The starting design is an antibody Fv directed at the bacterial killer suppression protein HigA.

Target sequence: MDVNFKSKKLKKVCESMKELQKNFGRQCARKIARRLEVLVSADNLEHVPHTPPERCHQLTQDKDELFAVDVEKQWRIIFIPDHNPIPRKKDGGIDKEKITSIVITDICEDYHR

Starting design: VH: QVQLVQSGAEVKKPGSSVKVSCKASGYTFTSYRIHWVRQAPGQGLEWMGWININNGRTQYNEKFKGRVTITADKSTSTAYMELSSLRSEDTAVYYCARRNNGFQYWGQGTTVTVSS VL: DIQMTQSPSSLSASVGDRVTITCKASQNYYFPPAWYQQKPGKAPKSLISSANRLASGVPSRFSGSGSGTDFTLTISSLQPEDFATYFCQQRLFTPYTFGQGTKVEIK

Co-folded model of the target and the binder:
């Protein structure tokens, strides 16, 4: 898929293994890189595995349009479809086979204090 | 059968602008971005930018710094690239391409010659 | 920006030869490049669009390999129709950048 970043800062962090390691540590950085490769390599969002290790899933009801892939334990890459309107099936659910562009909005730990 | 058909060759004077068209067929035009790539004579390929047809968003290679404008017309399934303030080094073949995990579909190319 | 540097810039080989073209990224580029073939007066043609995935209709004599900063396109048995210029492309970060090309001449 075409993969973009919500901010220039996030893009710069993801541009090299050095910046990934600086921001996330060595082990997490390697897993982030592997997940980015899966997202870029997938023809559409339906082709991103919903099984481990990626466990691609919608974070909320289809109205919020947020998706995640797991990095490790509590860490995730958060993204949205980069389509307007977002392609939908007859039942109102997002048509993942037609999602070919995404924007990464955050790389974050899943739970907060 | 995905096809990208471009407008014909152009000869331009320095300081002028050129607008190249790319008519898409054989797929849902709004579902894929259109990219523009150029190639100077005897040189490599240079990515210029893309447009998201669905929402009109663009991204440009900063090398062109405000000289490139990429647009689309959904009703005619046609993308456009306009390059302004032309210089002799802008003499090249200009391609439109559709990307999904690599550039799989290319237009035939449009030769733009900037006369000295 | 990530620059891609190809070597050699040109080569001559005989039909049946094994041909190897290298592509080096300017930084640790953890994502394999795409590869393209271009014949004179024609648009580029996709050879490898992801890791080891050949594009539709591309003969199995073409393969991609490599990791880190160093990547390779291999033609296992050169054919007369393989006379062309070959480009690598990094396809993760904008601006997308191409190698300068490798011209393959058949003798």
């Amino acid at each position: 898929m075409d993969v973009n970043f919500k901010s220039k800062k996030l893009k710069k962090v993801c541009e090299s293994m050095k910046e990934l390691q600086k921001n996330f540590g060595r082990q997490c950085a390697r897993k982030i890189a592997r997940r980015l490769e899966v997202l870029v390599s997938a023809d559409n969002l339906e082709h991103v595995p919903h099984t481990p290790p990626e466990r691609c899933h919608q974070l909320t009801q289809d109205k919020d349009e947020l998706f995640a892939v797991d990095v490790e334990k509590q860490w995730r890459i958060i993204f949205i479809p980069d389509h307007n309107p977002i392609p939908r099936k007859k039942d109102g659910g997002i048509d993942k086979e037609k999602i070919t562009s995404i924007v990464i909005t955050d790389i974050c730990e899943d739970y907060h204090r | 059968q995905v096809q990208l058909v471009q407008s014909g060759a152009e000869v331009k004077k320095p300081g002028s602008s050129v607008k190249v068209s790319c008519k898409a067929s054989g797929y849902t035009f709004t579902s894929y971005r259109i990219h523009w790539v150029r190639q100077a004579p005897g040189q490599g390929l240079e990515w210029m930018g893309w447009i998201n047809i669905n929402n009109g968003r663009t991204q440009y290679n900063e090398k062109f710094k405000g000289r490139v404008t990429i647009t689309a017309d959904k009703s005619t399934s046609t993308a456009y690239m306009e390059l302004s303030s032309l210089r002799s080094e802008d003499t090249a073949v200009y391609y439109c391409a559709r990307r999904n995990n690599g550039f799989q579909y290319w237009g035939q190319g449009t030769t733009v010659t900037v006369s000295s | 920006d990530i620059q891609m540097t190809q070597s050699p810039s040109s080569l001559s080989a005989s039909v049946g030869d094994r041909v190897t073209i290298t592509c080096k990224a300017s930084q640790n580029y953890y994502f394999p490049p795409a590869w393209y073939q271009q014949k004179p007066g024609k648009a580029p043609k996709s050879l490898i669009s992801s890791a080891n995935r050949l594009a539709s209709g591309v003969p199995s004599r073409f393969s991609g390999s490599g990791s880190g900063t160093d990547f390779t396109l291999t033609i296992s048995s050169l054919q007369p129709e393989d006379f062309a210029t070959y480009f690598c492309q990094q396809r993760l970060f904008t601006p997308y950048t191409f190698g300068q090309g490798t011209k393959v001449e058949i003798k």

All structures and changes in binding here come from computation, and none has been measured. Numbering runs sequentially along each chain. Binder residues are marked VH or VL, and unmarked residues belong to the target.

VH covers a polar patch. VH Arg33 forms salt bridges with Asp2 and Asp82, CDR-H2 hydrogen-bonds to Asp82 and Asn84, and CDR-H3 reaches Asp2, Ser41 and Asp43. VL lies against a more hydrophobic, largely helical surface, with VL Tyr30 beside Met17, Leu20 and Ala33, VL Phe31 on Glu37 and Val40, and VL Phe93 near Phe5. Each trial is compared with the incumbent, the best design so far.

## Trial 1: CDR-H1 and CDR-H3

Would VH p.Ser31Asn + p.Asn100Leu make a stronger or a weaker candidate for binding? Weaker, the prediction suggests.

VH Asn31 keeps the backbone hydrogen bond to Thr100 and adds one to His83. However, VH Leu100 loses the asparagine's hold on the Asp43 backbone, and VH Arg33 lets go of Ser101. Leucine's side chain cannot hydrogen-bond, which may outweigh the gain.

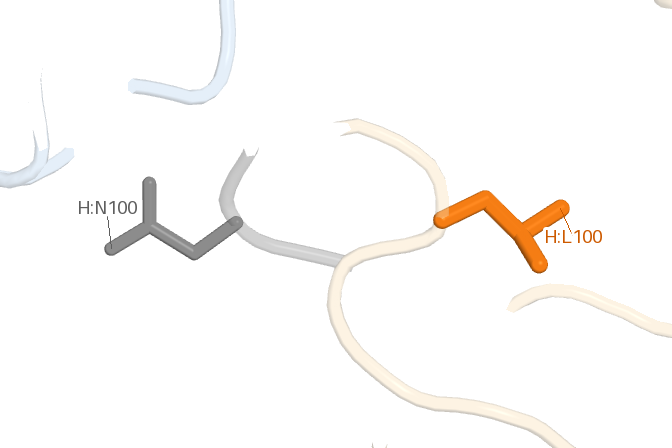
VH p.Asn100Leu, with the old binder laid onto the new pose, the old side chain gray and the new orange; target residues, blue in these close-ups, are too distant to draw. These views use one predicted model apiece and draw its polar contacts as dashes; some don't hold up in repeat predictions, and the text doesn't count them.

## Trial 2: Both chains

How does VH p.Gln59Leu + p.Asn101Asp + VL p.Tyr30Phe + p.Phe31Ile change affinity? It is predicted to lower it.

The pose shifts. VL Phe30 lacks the hydroxyl that bonded to the Cys14 backbone, and VL Ile31 trades Val40 for Ala33. VH Asp101 loses Ser41, perhaps repelled by nearby Asp43, while VH Leu59 gives up only fleeting contacts. VH Arg33 also loses its Asp2 salt bridge. The blame cannot be divided.

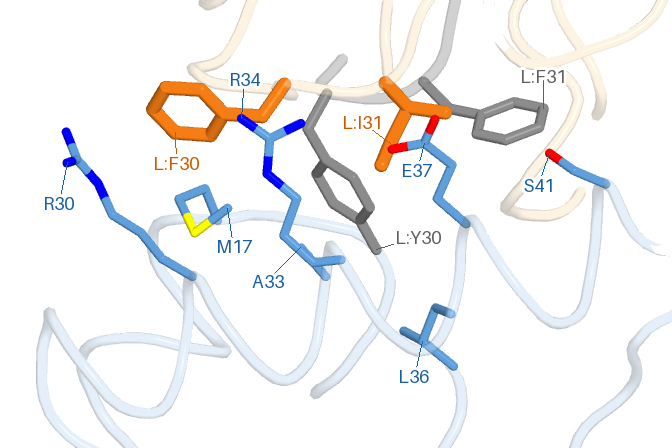
VL p.Tyr30Phe + p.Phe31Ile among Met17, Arg30, Ala33, Arg34 and Glu37.

## Trial 3: CDR-H1 and CDR-H2

Which direction does affinity move with VH p.Ser31Thr + p.Arg57Asn? Upward, as modelled, and both substitutions are carried forward.

VH Thr31 retains the backbone bond to Thr100. VH Asn57 gives up the arginine's salt bridge with Asp82, while VH Asn55 gains a bond to that residue's backbone. That bridge appears dispensable, perhaps because VH Arg33 already pairs with Asp82.

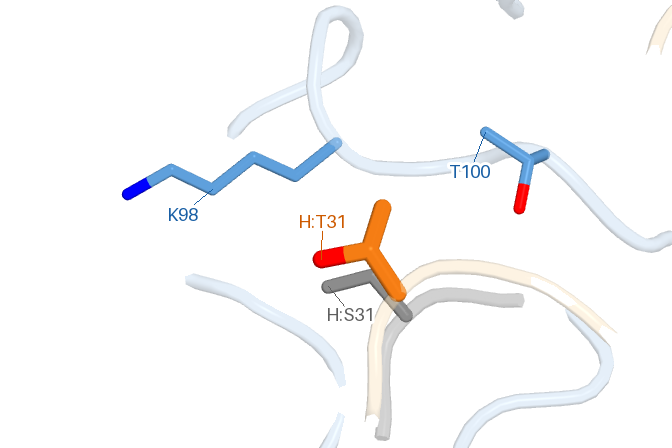
VH p.Ser31Thr beside Lys98 and Thr100.

## Trial 4: VH position 33

By best estimate, does VH p.Arg33Phe strengthen, weaken or preserve binding? It greatly weakens it, by this estimate.

The arginine bridges Asp2 and Asp82 and hydrogen-bonds to Asn4 and Ser101. Phenylalanine still rests against Asp2 and Ser101 but supplies neither charge nor hydrogen bonds. Filling the space is apparently not enough between these carboxylates.

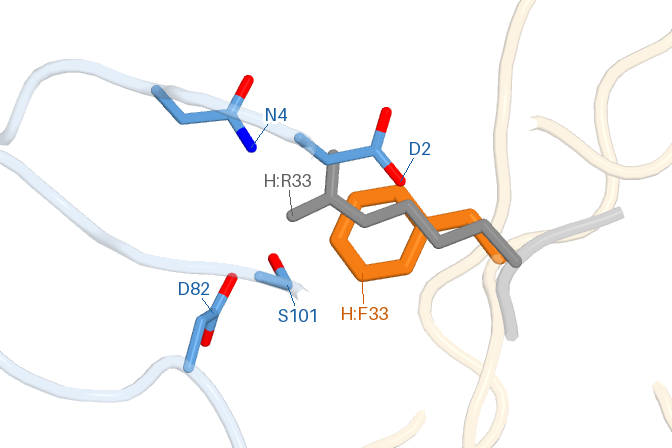
VH p.Arg33Phe with Asp2, Asn4, Asp82 and Ser101.

## Trial 5: VL position 92

What is VL p.Leu92Ile likely to do to binding? Little or nothing is predicted, so the incumbent stays.

Isoleucine keeps the contact with Val40 but drops Val3, and VL Phe31 slips off Val40. A similarly sized hydrophobic side chain seems to serve about equally well.

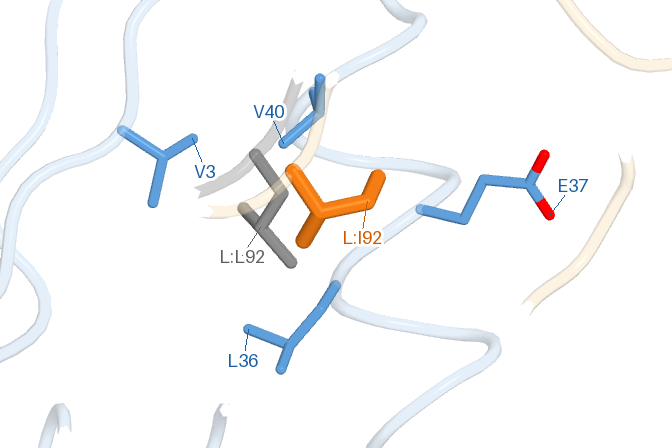
VL p.Leu92Ile near Val3, Leu36, Glu37 and Val40.

## Trial 6: VL position 29

Would VL p.Tyr29Val be a stronger or a weaker candidate? Far weaker, the prediction says.

The variant cannot be placed reliably on the target. The tyrosine only grazes Glu15, so its contacts do not explain this. Its ring may support the shape of CDR-L1, which a small branched side chain might fail to do.

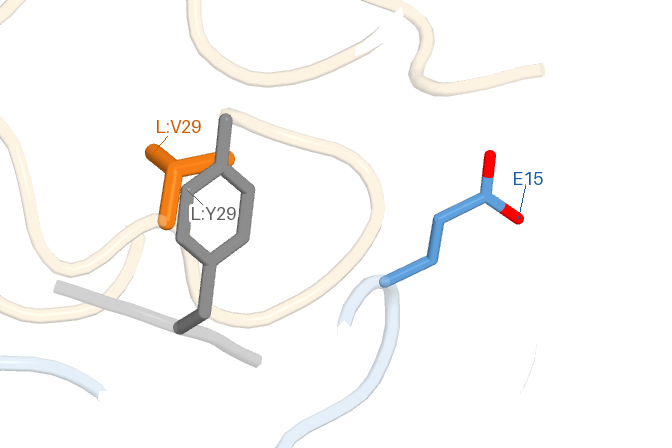
VL p.Tyr29Val near Glu15, with the variant laid onto the earlier design's pose.

## Trial 7: CDR-H1 and CDR-H3

How does VH p.Tyr32Val + p.Asn101Ser change affinity? It probably lowers it, according to the model.

VH Tyr32 rests on Thr100, which valine scarcely reaches. VH Ser101 loses the asparagine's bond to the Ser41 backbone and only brushes Ser41 and Asp43. Either loss could matter, since nothing replaces them.

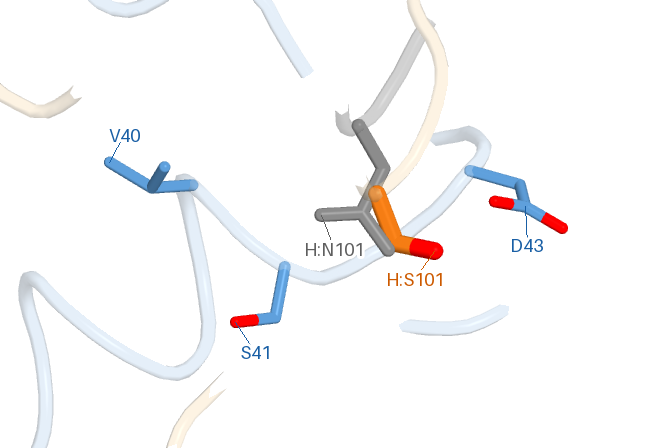
VH p.Asn101Ser beside Val40, Ser41 and Asp43.

## Trial 8: CDR-L1 and CDR-L3

Which way does affinity move with VL p.Tyr30Asp + p.Phe93Arg? Sharply downward, by prediction.

No dependable binding arrangement emerges. In the incumbent, VL Tyr30 covers Met17 and Ala33, while VL Phe93 lies against Phe5, Lys11, Cys14 and Glu15. Charges are probably costly to bury at these sites, and the arginine would also approach the positive Lys11.

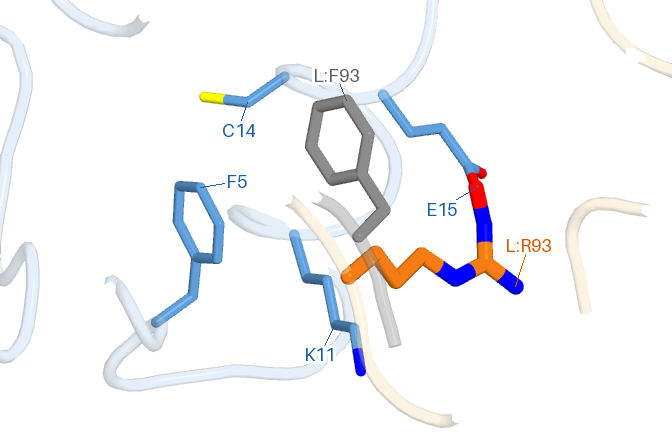
VL p.Phe93Arg with Phe5, Lys11, Cys14 and Glu15.

## Trial 9: CDR-L1 and CDR-L3

Does VL p.Pro32Ser + p.Phe93Ile strengthen, weaken or preserve binding? It strengthens it, by this estimate, and the pair enters the incumbent.

VL Ser32 hydrogen-bonds to Glu37, which proline hardly meets. VL Ile93 remains against Phe5, Lys11 and Glu15 but vacates Cys14, which VL Tyr30 now rests on. VH His35 also gains a bond to Asp2. The added hydroxyl and the trimmer hydrophobic group could each contribute.

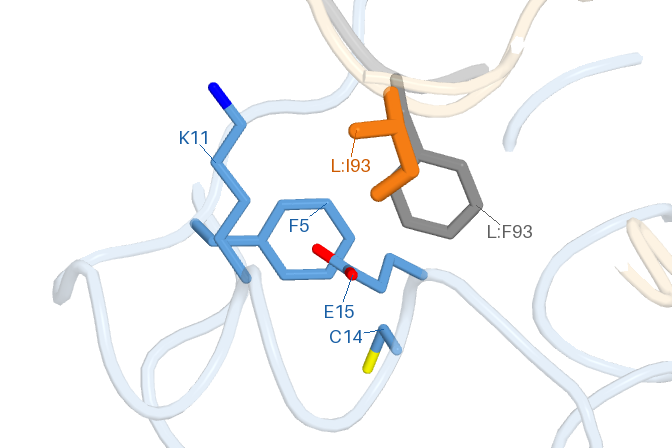
VL p.Phe93Ile with Phe5, Lys11, Cys14 and Glu15.

## Trial 10: CDR-H2 and CDR-H3

What is VH p.Asn52Asp + p.Asn101Arg likely to do to binding? Predicted binding stays about level, and neither substitution is kept.

VH Arg101 exchanges the Ser41 backbone bond for a salt bridge with Asp43. VH Asp52 loses the bond to the Asp82 backbone and puts a negative charge near that acid, while VH Asn54 loosens from His83 and Asn84. Gain and loss may cancel.

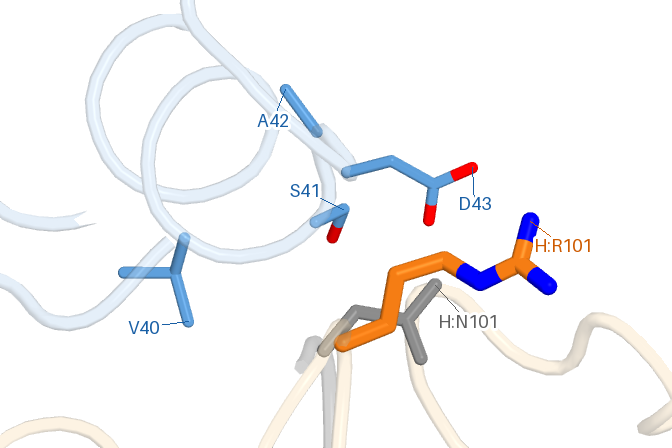
VH p.Asn101Arg near Val40, Ser41, Ala42 and Asp43.

## Trial 11: VL position 31

Would VL p.Phe31Met be a stronger or a weaker candidate? Stronger, as computed, and it becomes the incumbent.

Methionine touches Leu36, Glu37 and Val40, just as phenylalanine does. VL Ser32 adds a backbone bond to Glu37, though VL Arg91 loses its links to Glu37 and Ser41. The contacts do not clearly explain the gain, but a flexible chain may fit this helix better than a rigid ring.

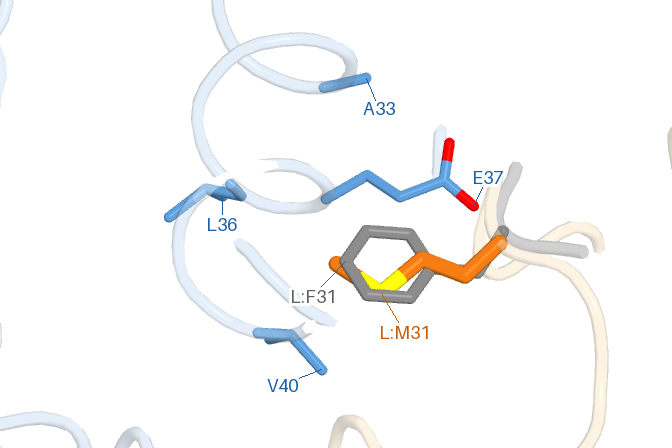
VL p.Phe31Met against Ala33, Leu36, Glu37 and Val40.

## Trial 12: CDR-H1 and CDR-L1

How does VH p.Thr31Ser + VL p.Tyr30Leu change affinity? It is expected to lower it.

VH Ser31 preserves the backbone bond to Thr100. VL Leu30 covers most of the tyrosine's patch but loses Leu36 and the bond to the Cys14 backbone. The missing hydroxyl is a plausible cause, although the VH reversion and scattered changes elsewhere may share the responsibility.

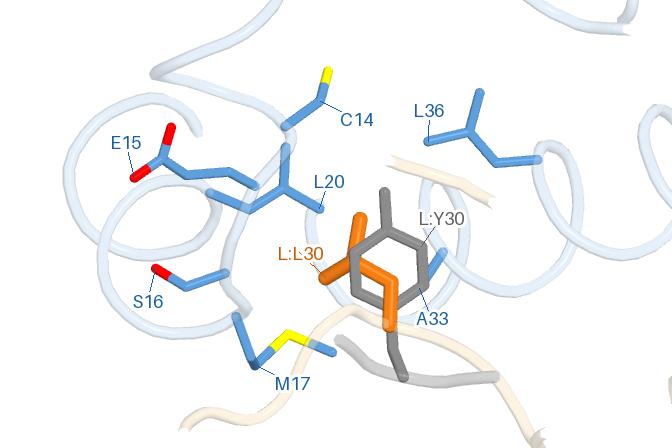
VL p.Tyr30Leu among Cys14, Met17, Leu20, Ala33 and Leu36.

## Trial 13: CDR-H3 and CDR-L3

Which direction does affinity move with VH p.Arg99Phe + VL p.Ile93Asp? Far downward, in the model.

VH Phe99 forfeits the salt bridge with Asp2 and finds no lasting contact. VL Asp93 abandons the hydrophobic contact with Phe5 and brings its charge close to Glu15. Both changes appear ill suited to an acidic neighbor.

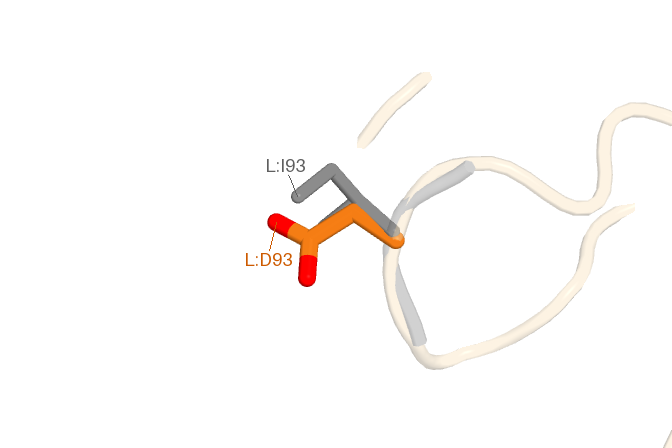
VL p.Ile93Asp, with the old binder laid onto the new pose and no target residue near enough to draw.

## Trial 14: CDR-L3

Does VL p.Leu92Gln + p.Thr94Ser strengthen, weaken or preserve binding? It weakens it considerably, by this estimate.

VL Ser94 still hydrogen-bonds to Lys11, but no longer through its backbone. VL position 92 makes only light contact before and after, though it now holds a polar amide near Phe5 and Val40. These modest changes do not fully account for so large a predicted drop.

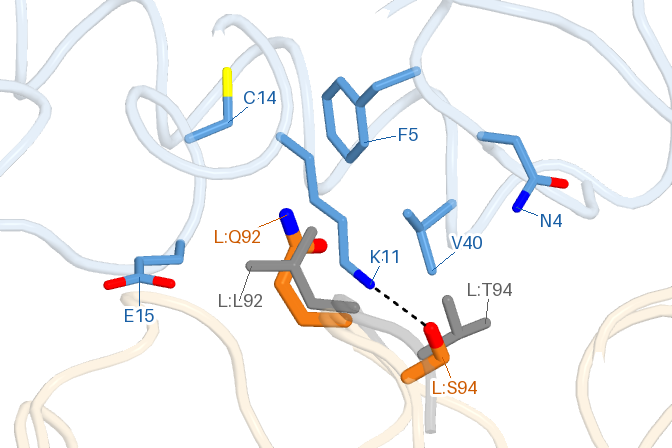
VL p.Leu92Gln + p.Thr94Ser near Phe5, Lys11, Cys14 and Val40.

## Trial 15: VH position 52

What is VH p.Asn52Lys likely to do to binding? It is predicted to diminish it.

Lysine gains a salt bridge with Asp82, but the asparagine's bond to that residue's backbone disappears, as do the bonds from VH Asn55. The longer side chain seems to disrupt a network worth more than the new charge pair.

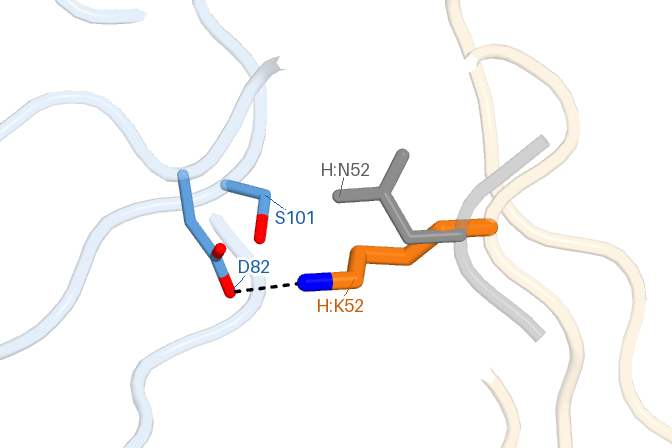
VH p.Asn52Lys beside Asp82 and Ser101.

## Trial 16: Both chains

Would VH p.Asn54Ser + p.Asn101Gly + VL p.Tyr29Phe + p.Ala51Phe make a stronger or a weaker candidate? Stronger, the model suggests, and all four are carried forward.

VH Ser54 keeps the bond to the Asn84 backbone. VH Gly101 leaves Ser41 and bonds to Asp43 through its own backbone, while neighboring VH Asn100 gains a bond with Met1, so glycine may let the loop settle differently. VL Phe51 rests on Glu37, which alanine hardly reaches, and VL Phe29 retains a ring at the interface's edge. No one substitution can be credited.

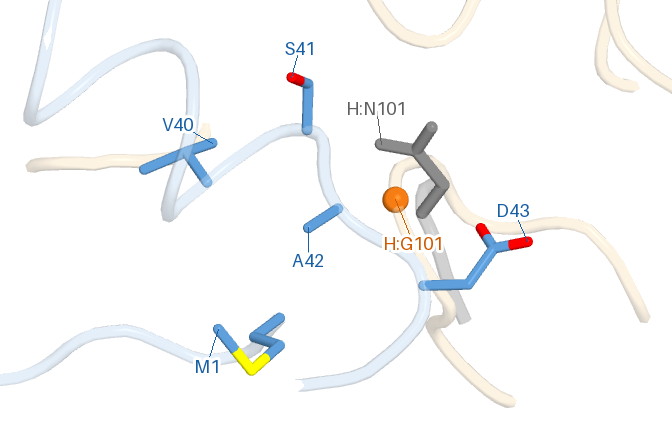
VH p.Asn101Gly near Met1, Ser41, Ala42 and Asp43.

## Trial 17: Both chains

How does VH p.Ser54Val + VL p.Tyr30Leu + p.Met31Lys + p.Tyr96Trp change affinity? The prediction lowers it steeply.

The model finds no trustworthy placement, so any explanation rests on the incumbent. VH Val54 and VL Leu30 remove the hydroxyls that bond to the backbones of Asn84 and Cys14. VL Lys31 would bring charge against Leu36 and Val40, despite nearby Glu37, and VL Trp96 adds bulk near Asp2, Val3 and Asn4.

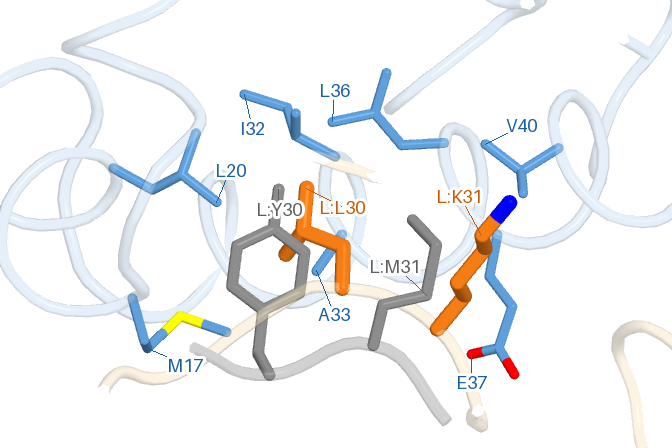
VL p.Tyr30Leu + p.Met31Lys, with the variant laid onto the earlier design's pose, near Met17, Leu20, Leu36, Glu37 and Val40.

## Trial 18: Both chains

Which way does affinity move with VH p.Ser54Asn + p.Gly101Asn + VL p.Phe51Ala + p.Ile93Phe? Well downward, as computed.

All four restore starting residues. VH Asn54 regains His83, VH Asn101 regains Ser41 and VL Phe93 regains Cys14, while VL Ala51 largely loses Glu37. Elsewhere, VH Arg33 loses its Asp2 salt bridge, and VH Arg99 loosens from Met1 and Asp2. The recovered contacts may come at the expense of this polar anchor.

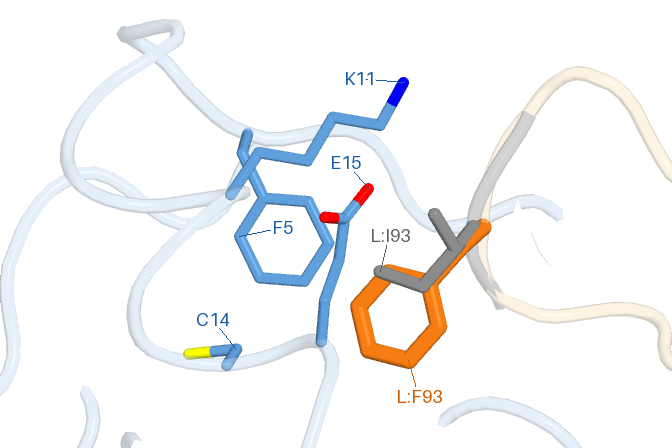
VL p.Ile93Phe with Phe5, Lys11, Cys14 and Glu15.

## The resulting design

The best design is the incumbent from trial 16. It has a confidently modelled interface and is predicted to bind far better than the start. It carries VH p.Ser31Thr + p.Asn54Ser + p.Arg57Asn + p.Asn101Gly and VL p.Tyr29Phe + p.Phe31Met + p.Pro32Ser + p.Ala51Phe + p.Phe93Ile.

Final design: VH: QVQLVQSGAEVKKPGSSVKVSCKASGYTFTTYRIHWVRQAPGQGLEWMGWINISNGNTQYNEKFKGRVTITADKSTSTAYMELSSLRSEDTAVYYCARRNGGFQYWGQGTTVTVSS VL: DIQMTQSPSSLSASVGDRVTITCKASQNFYMSPAWYQQKPGKAPKSLISSFNRLASGVPSRFSGSGSGTDFTLTISSLQPEDFATYFCQQRLITPYTFGQGTKVEIK

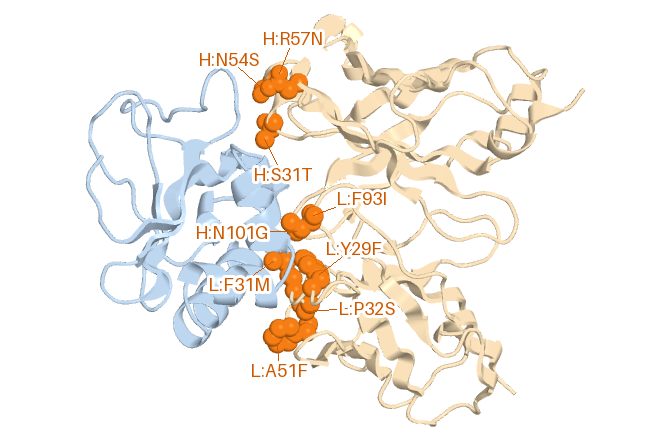
The whole final complex, with the target pale blue, the binder pale orange and side chains that differ from the start as orange spheres.

On the acidic patch, the predictions favor VH Arg33 between Asp2 and Asp82, with VH Arg99 also facing Asp2. Around them they favor compact hydrogen-bonding residues: VH Asn52 and VH Asn55 at Asp82, VH Ser54 at Asn84, and VH Asn100 near Met1 and Asp43.

On the helical surface, they favor VL Tyr30 for its ring and hydroxyl, flexible VL Met31 over Leu36 and Val40, and an aromatic at VL position 29. VL positions 92 and 93 suit aliphatic side chains near Phe5 and Val40, with VL Thr94 holding Lys11. VH Gly101, VL Ser32, VL Phe51 and VL Ile93 all belong to the best design, but their support comes only from combined substitutions.

The predictions argue against aromatics in place of the anchoring arginines, charges at VL positions 30, 31 and 93, and a salt bridge gained at the cost of an existing hydrogen-bond network.